User: A patch of exposed hydrophobic side chains interspersed with lysine and arginine poses a chemical problem: a binder has to cover the greasy surface while accommodating the charges. Here the patch belongs to an SCP2 domain-containing protein, and the binder is a nanobody.

Target: MATIEECRAALEKLSDNMQHAEGDVRTAAALDRSVSCHITDLDVTFAGRLQGGRIHVHDTIQGPPSEKAQIRLAMTGDDLVALVGGELHFAKAWGSGRVKLHAGVRDLLVLRKLL

Starting nanobody: QVQLVESGGGLVQPGGSLRLSCVDSRSTGIPLMMNWYRQAPGKERELVAALVLDGRRDYADSVKGRFTISRDNAKNTVYLQMRDLKPEDTAVYYCNLWIASRGGEDPWGQGTQVTVSS

This is the structural model for those sequences.
Amino acid sequence: MATIEECRAALEKLSDNMQHAEGDVRTAAALDRSVSCHITDLDVTFAGRLQGGRIHVHDTIQGPPSEKAQIRLAMTGDDLVALVGGELHFAKAWGSGRVKLHAGVRDLLVLRKLL
Amino acid sequence: QVQLVESGGGLVQPGGSLRLSCVDSRSTGIPLMMNWYRQAPGKERELVAALVLDGRRDYADSVKGRFTISRDNAKNTVYLQMRDLKPEDTAVYYCNLWIASRGGEDPWGQGTQVTVSS
């Protein structure tokens, strides 16, 4: 079971991966959104901002998200680590219900390019 | 090679209706998003309609109220029902799917031509 520190490190790596993604960086830079990631087995929430293709975590909250972020993710800590490590593909995880994602419809079109 | 096959286009009078279909011939996963785009001569491809796995739909302002995106999971088919067609709707229409079992975007198909002319 992943720890809070492993989850925090995974989010930093996800942010780094997004910065090094090939393709149209202008599309990635277009999103400026509040984000939250609820780690369901640890029951903690990382709250932050997606801006310029980078995730900036500004708060760690006990329990589920206290505010409704524009982009909301939920998954176990192990699933977060697996996604970042490339062992779990985002589309498969979302389609199977392992990862929950809520975002605006137009934002999903951009997010598919980052993930 | 995975290809999306669009069909249902044609020549129609203003005010007419058409229903476009999109079939993924190698359907191997659940579509997370299903989208219709169109490209008129000399213009960039633009989003016309989107359907998310959770049931939400979104439309370009120019087609809202006239076009409806839907799907038939049993047939692995995505539809675009177009009503009250206008000359401005003339374009090649393409579907695009984000499939749970595949990463990245699928290649574009050849599309289906819609021509609205009196």
């Amino acid at each position: 079971m992943a720890t809070i520190e492993e989850c925090r490190a995974a989010l930093e790596k996800l942010s780094d991966n997004m910065q090094h993604a090939e393709g149209d960086v202008r599309t990635a830079a277009a999103l400026d959104r509040s984000v939250s990631c609820h780690i369901t087995d640890l029951d903690v929430t990382f709250a932050g901002r997606l801006q310029g293709g980078r995730i900036h975590v500004h708060d760690t909250i006990q329990g589920p998200p206290s505010e409704k972020a524009q982009i909301r993710l939920a998954m176990t800590g192990d699933d977060l680590v697996a996604l970042v490590g490339g062992e779990l593909h985002f589309a498969k995880a979302w389609g199977s219900g392992r990862v929950k994602l809520h975002a605006g419809v137009r934002d999903l079109l951009v997010l598919r390019k980052l993930l | 090679q995975v290809q999306l096959v669009e069909s249902g286009g044609g020549l129609v009078q203003p005010g007419g209706s058409l229903r476009l279909s999109c079939v993924d011939s190698r359907s191997t996963g659940i579509p997370l998003m299903m989208n219709w785009y169109r490209q008129a001569p000399g213009k960039e491809r633009e989003l016309v309609a989107a359907l998310v796995l959770d049931g939400r739909r979104d439309y370009a302002d120019s087609v809202k109220g006239r076009f409806t995106i839907s799907r038939d999971n049993a047939k692995n088919t995505v539809y675009l029902q177009m009503r009250d067609l206008k000359p401005e709707d003339t374009a090649v229409y393409y579907c695009n799917l984000w499939i749970a079992s595949r990463g990245g975007e699928d290649p574009w198909g050849q599309g289906t031509q819609v021509t609205v002319s009196s």

How do they meet?

Model: All three CDR loops and a framework residue meet a largely helical site, including the target's hydrophobic W94, V105 and L109 and its basic K92, R106 and R112. All structures and binding effects here are computed, and none has been tested experimentally. Numbering runs sequentially along each chain, without an antibody scheme.

User: The starting design is the current lead. Its CDR1 L32 rests against target A91 and W94, and CDR3 N96 hydrogen-bonds to target R112. Is L32F with N96R likely to strengthen binding?

Model: No, it is predicted to weaken binding greatly. No reliable bound arrangement emerges. Phenylalanine may crowd the helix, or arginine may repel target R112.

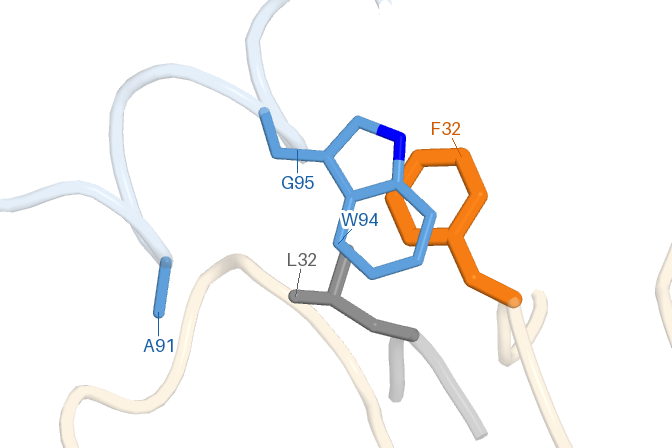
L32F beside target A91, W94 and G95, with the old side chain gray, the new one orange and target residues blue. In every panel, a dashed line is a polar contact in that particular model; some don't hold up in repeat predictions, and the text doesn't count them.

User: Binder G104, in CDR3, grazes target R112. True or false: G104Y changes binding very little.

Model: True, as modelled. The tyrosine reaches target K113, while binder V52 loses contact with target W94, perhaps offsetting it. The lead stays.

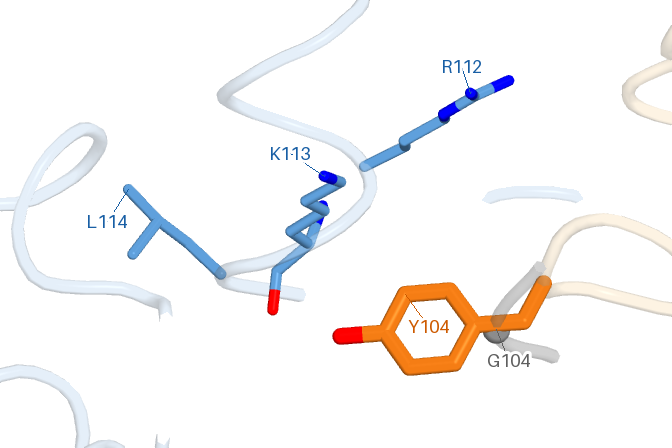
G104Y beside target R112, K113 and L114.

User: Explain what binder G104P does alongside M34T, at a CDR1 position with no steady contact.

Model: It leaves predicted binding about unchanged, so neither swap is kept. The proline's backbone hydrogen-bonds to target R112, apparently to little benefit, and T34 stays unengaged.

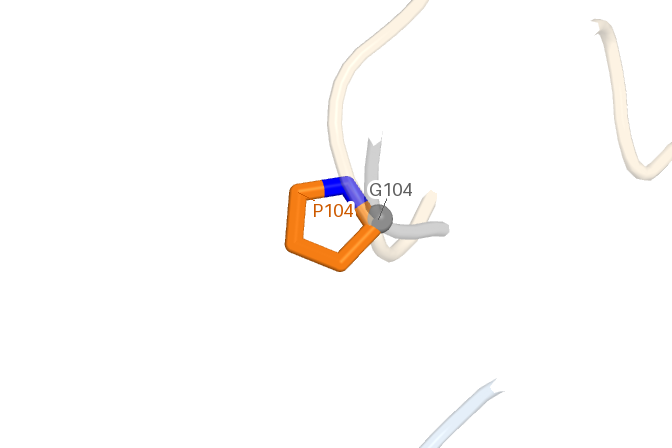
G104P, with no target residue near enough to draw.

User: CDR1 P31 has no lasting contact, and CDR3 I99 only brushes target A91. Is P31A with I99L bad news?

Model: No, it's good news: predicted binding improves, and this variant becomes the current lead. Both positions engage the target as little as before, so the contacts don't explain the gain.

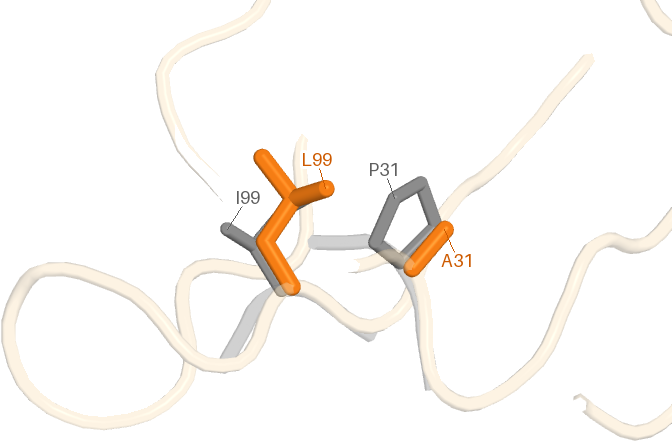
I99L and P31A, with no target residue close enough to show.

User: CDR2 D58 lies against target V105 and salt-bridges target R106, while CDR3 W98 contacts target A91, W94 and R112. What consequence does D58V with W98Q have?

Model: Predicted binding becomes much weaker, with no dependable pose. Removing a charge pair and a large aromatic surface could each be costly, but their effects can't be separated.

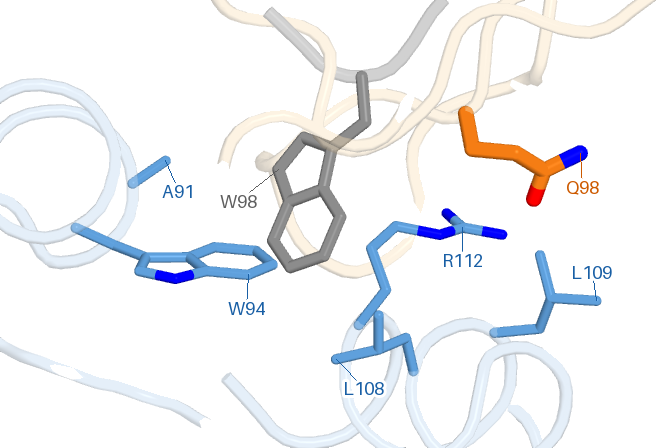
W98Q among target A91, W94, L108, L109 and R112.

User: Binder A31 has no steady partner, and binder G104 now grazes target H89. Does A31I with G104P outperform the current lead?

Model: No, they are predicted to perform alike, and the lead stays. I31 remains unengaged, P104 skims target R112, and binder M33 picks up target V105. Both swapped positions seem tolerant.

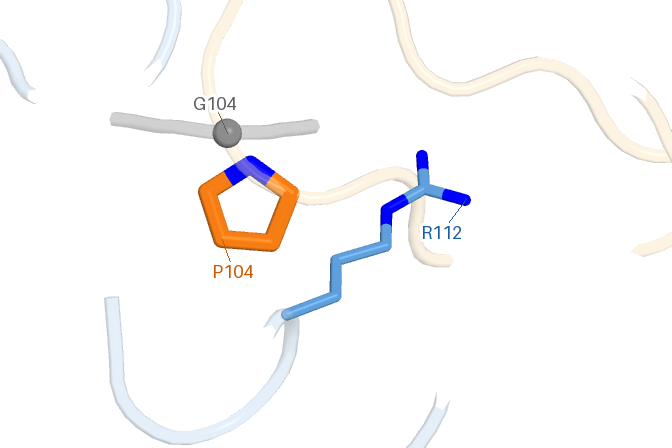
G104P near target R112, with the old binder overlaid on the new pose.

User: CDR3 R102 makes no stable contact. Is R102E likely to strengthen binding?

Model: Yes, the prediction improves, and this becomes the current lead. E102 settles against target H89 and K92, forming a salt bridge with the lysine. Reversing the charge probably turns an unfavorable neighbor into a partner.

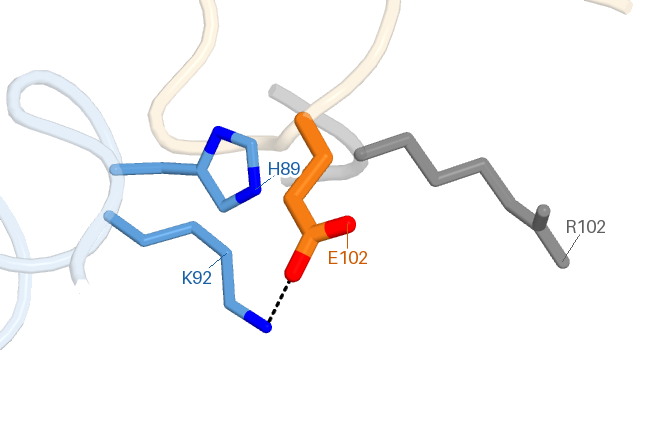
R102E beside target H89 and K92.

User: In CDR2, L53 has no steady contact, while R56 touches target V105 and hydrogen-bonds to target A103's backbone. True or false: L53W with R56Q changes binding very little.

Model: False; modelled binding improves, and both swaps join the current lead. W53 lies against target W94 and G95, plausibly burying more surface, while Q56 keeps arginine's contacts. Binder E102 gains a backbone hydrogen bond to target H89, though binder Y59 and L97 lose theirs to the target.

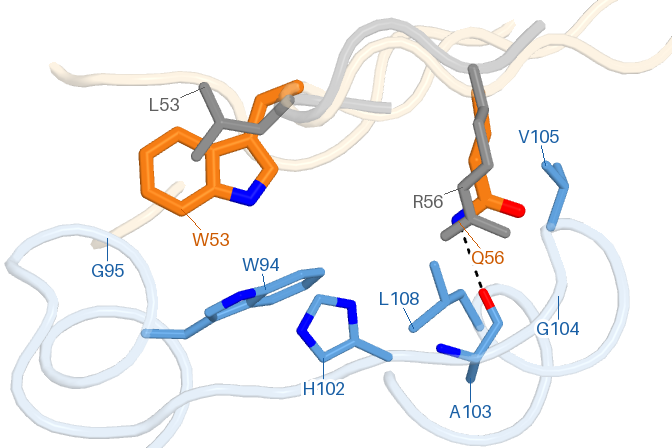
R56Q and L53W with target W94, G95, A103 and V105.

User: Explain what Q56R does, at that contact with target A103 and V105, together with G29L at an unengaged CDR1 position.

Model: Expected binding stays about the same, as does the lead. R56 makes the same contacts, L29 finds none, and binder Y59 regains its bond to target R106. This suggests that W53 supplies most of the preceding gain.

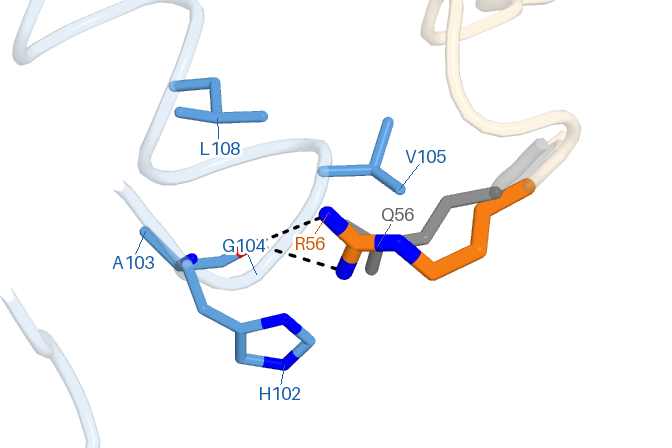
Q56R near target A103, G104 and V105.

User: Binder D58 pairs with target R106, and CDR3 D106 brushes target R112. Is D58Q with D106Q bad news?

Model: Yes, predicted binding is far worse. Q58 hydrogen-bonds to the target backbone at A103 and V105 but loses the salt bridge, and Q106 has no steady contact. Removing two negative charges probably suits this basic surface poorly.

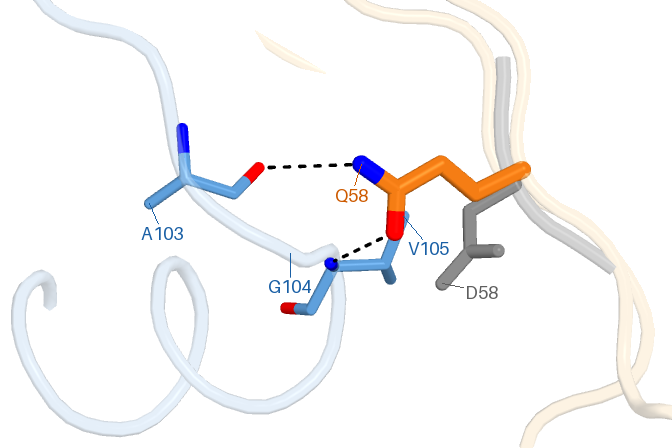
D58Q near target A103, G104 and V105, with the old binder overlaid on the new pose.

User: Binder L32 sits on target A91 and W94, and CDR3 A100 skims target A91, K92 and G95. What follows from L32I with A100L?

Model: Computed binding becomes much weaker. I32 loses target A91, L100 presses on target K92, and binder Q56 and E102 lose hydrogen bonds. Altered branching or added bulk may unseat the loops.

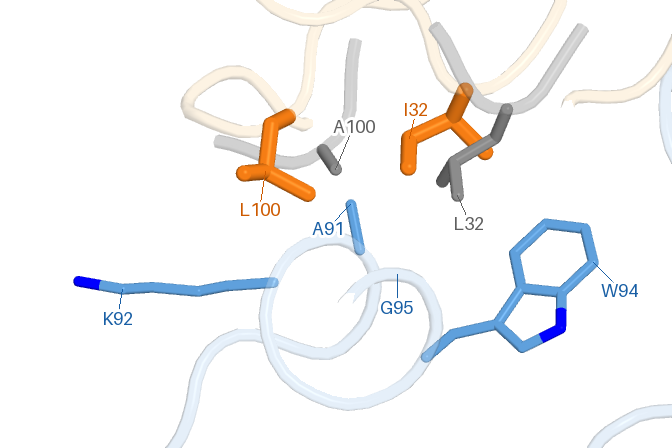
L32I and A100L beside target A91, K92, W94 and G95.

User: CDR3 S101 grazes target A91 and K92, and binder E102 bonds with target H89 and K92. Does S101G with E102R outperform the current lead?

Model: No, it is predicted to underperform badly. G101 keeps the light contacts, but R102 loses both bonds. That fits the benefit of R102E alone, although glycine may also loosen the loop.

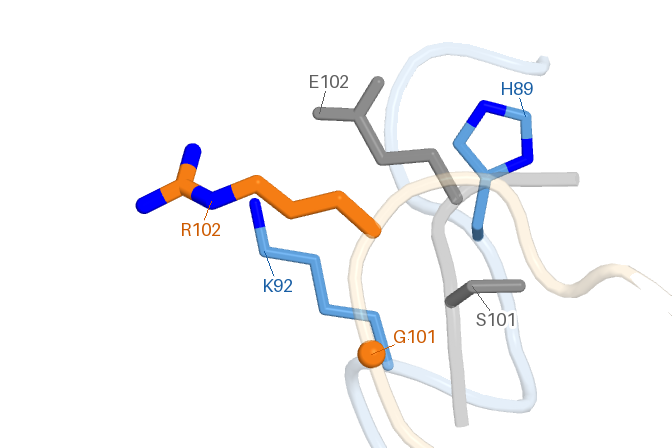
E102R and S101G near target H89 and K92.

User: Binder W53 covers target W94 and G95, and binder N96 hydrogen-bonds to target R112. Is W53Y with N96W likely to strengthen binding?

Model: No, it is expected to weaken it. Y53 hardly reaches those partners, while W96 trades the hydrogen bond for packing against target L109 and R112. Neighboring contacts shift, with binder W98 losing target F90. The new packing apparently fails to repay the losses.

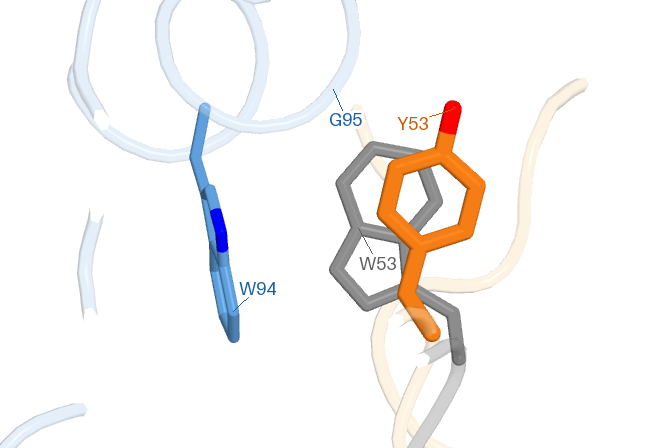
W53Y beside target W94 and G95.

User: Take binder L32, against target A91 and W94, and binder E102, paired with target K92. True or false: L32H with E102D changes binding very little.

Model: False; predicted binding deteriorates sharply. H32 keeps the packing and adds hydrogen bonds to the target backbone at A91 and G95, but D102 loses steady contact. Aspartate may be too short for the salt bridge, and burying a polar histidine may also cost something.

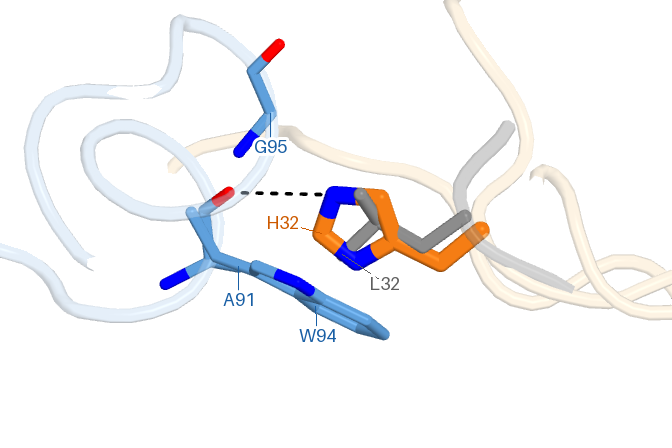
L32H beside target A91, W94 and G95.

User: Binder L99 and D106 only brush target A91 and R112, respectively. Explain what L99K with D106F does.

Model: It severely impairs modelled binding. K99 still grazes target A91, F106 finds no partner, and binder E102 loses its bond to target H89. Both swaps make the binder more positive, which may be unfavorable beside this site.

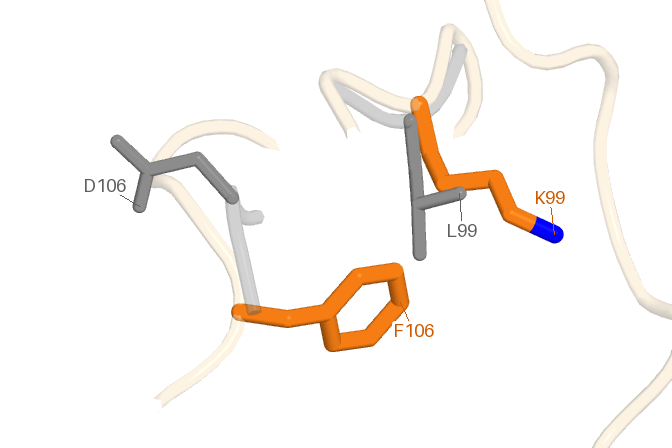
D106F and L99K, with the old binder overlaid on the new pose and no target residue near enough to draw.

User: CDR3 L97 skims target R112, while binder W98 nestles among target F90, A91, W94 and R112. Is L97I with W98E bad news?

Model: Yes, predicted binding falls steeply. I97 loses contact, E98 merely grazes target R112, and binder Q56 and N96 lose their hydrogen bonds. Negative charge seems no substitute for the broad aromatic ring, though L97I may contribute.

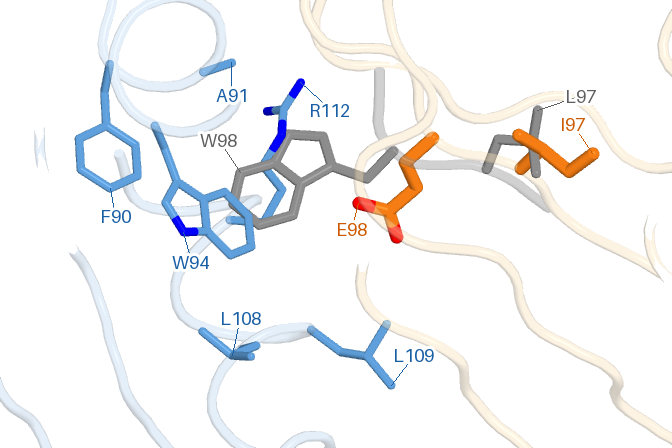
W98E and L97I among target F90, A91, W94 and R112.

User: What consequence does L97K alone have, at that light contact with target R112?

Model: Predicted binding becomes much weaker. K97 gains a backbone hydrogen bond to target R112 and binder I30 reaches target G95, but binder E102 loses its bond to target H89. These contacts hardly explain so large a drop; leucine may support the loop's shape, or the added charge may be repelled.

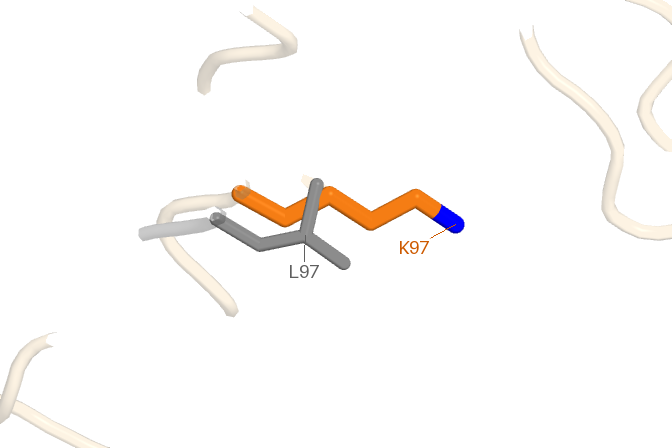
L97K, with no target residue close enough to show.

User: Which design is best overall, and what does this target want?

Model: The best carries P31A, L53W, R56Q, I99L and R102E. It is predicted to bind far better than the start, with a confidently modelled interface.

Final nanobody: QVQLVESGGGLVQPGGSLRLSCVDSRSTGIALMMNWYRQAPGKERELVAALVWDGQRDYADSVKGRFTISRDNAKNTVYLQMRDLKPEDTAVYYCNLWLASEGGEDPWGQGTQVTVSS

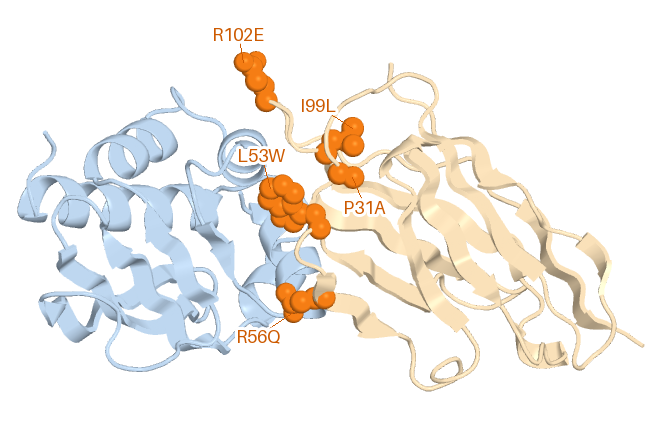
The final complex, with the target pale blue, the binder pale orange and side chains that differ from the start as orange spheres.

The predictions favor a hydrophobic center with well-placed acids around it. Binder L32 and the large aromatics W53 and W98 gather around target W94, while binder M33, L47 and V52 cover target V105, L108 and L109. Binder D58 pairs with target R106, and binder E102, apparently needing glutamate's reach, pairs with target K92. The binder's small polar N96 hydrogen-bonds to target R112, and either glutamine or arginine at binder position 56 serves the backbone of target A103.

They disfavor removing those acids, adding positive charge to CDR3, shrinking the tryptophans or reshaping L32, although most of that evidence comes from paired swaps. Binder positions 29 and 104 appear tolerant, but L97K shows that a residue with little target contact can still matter greatly to predicted binding.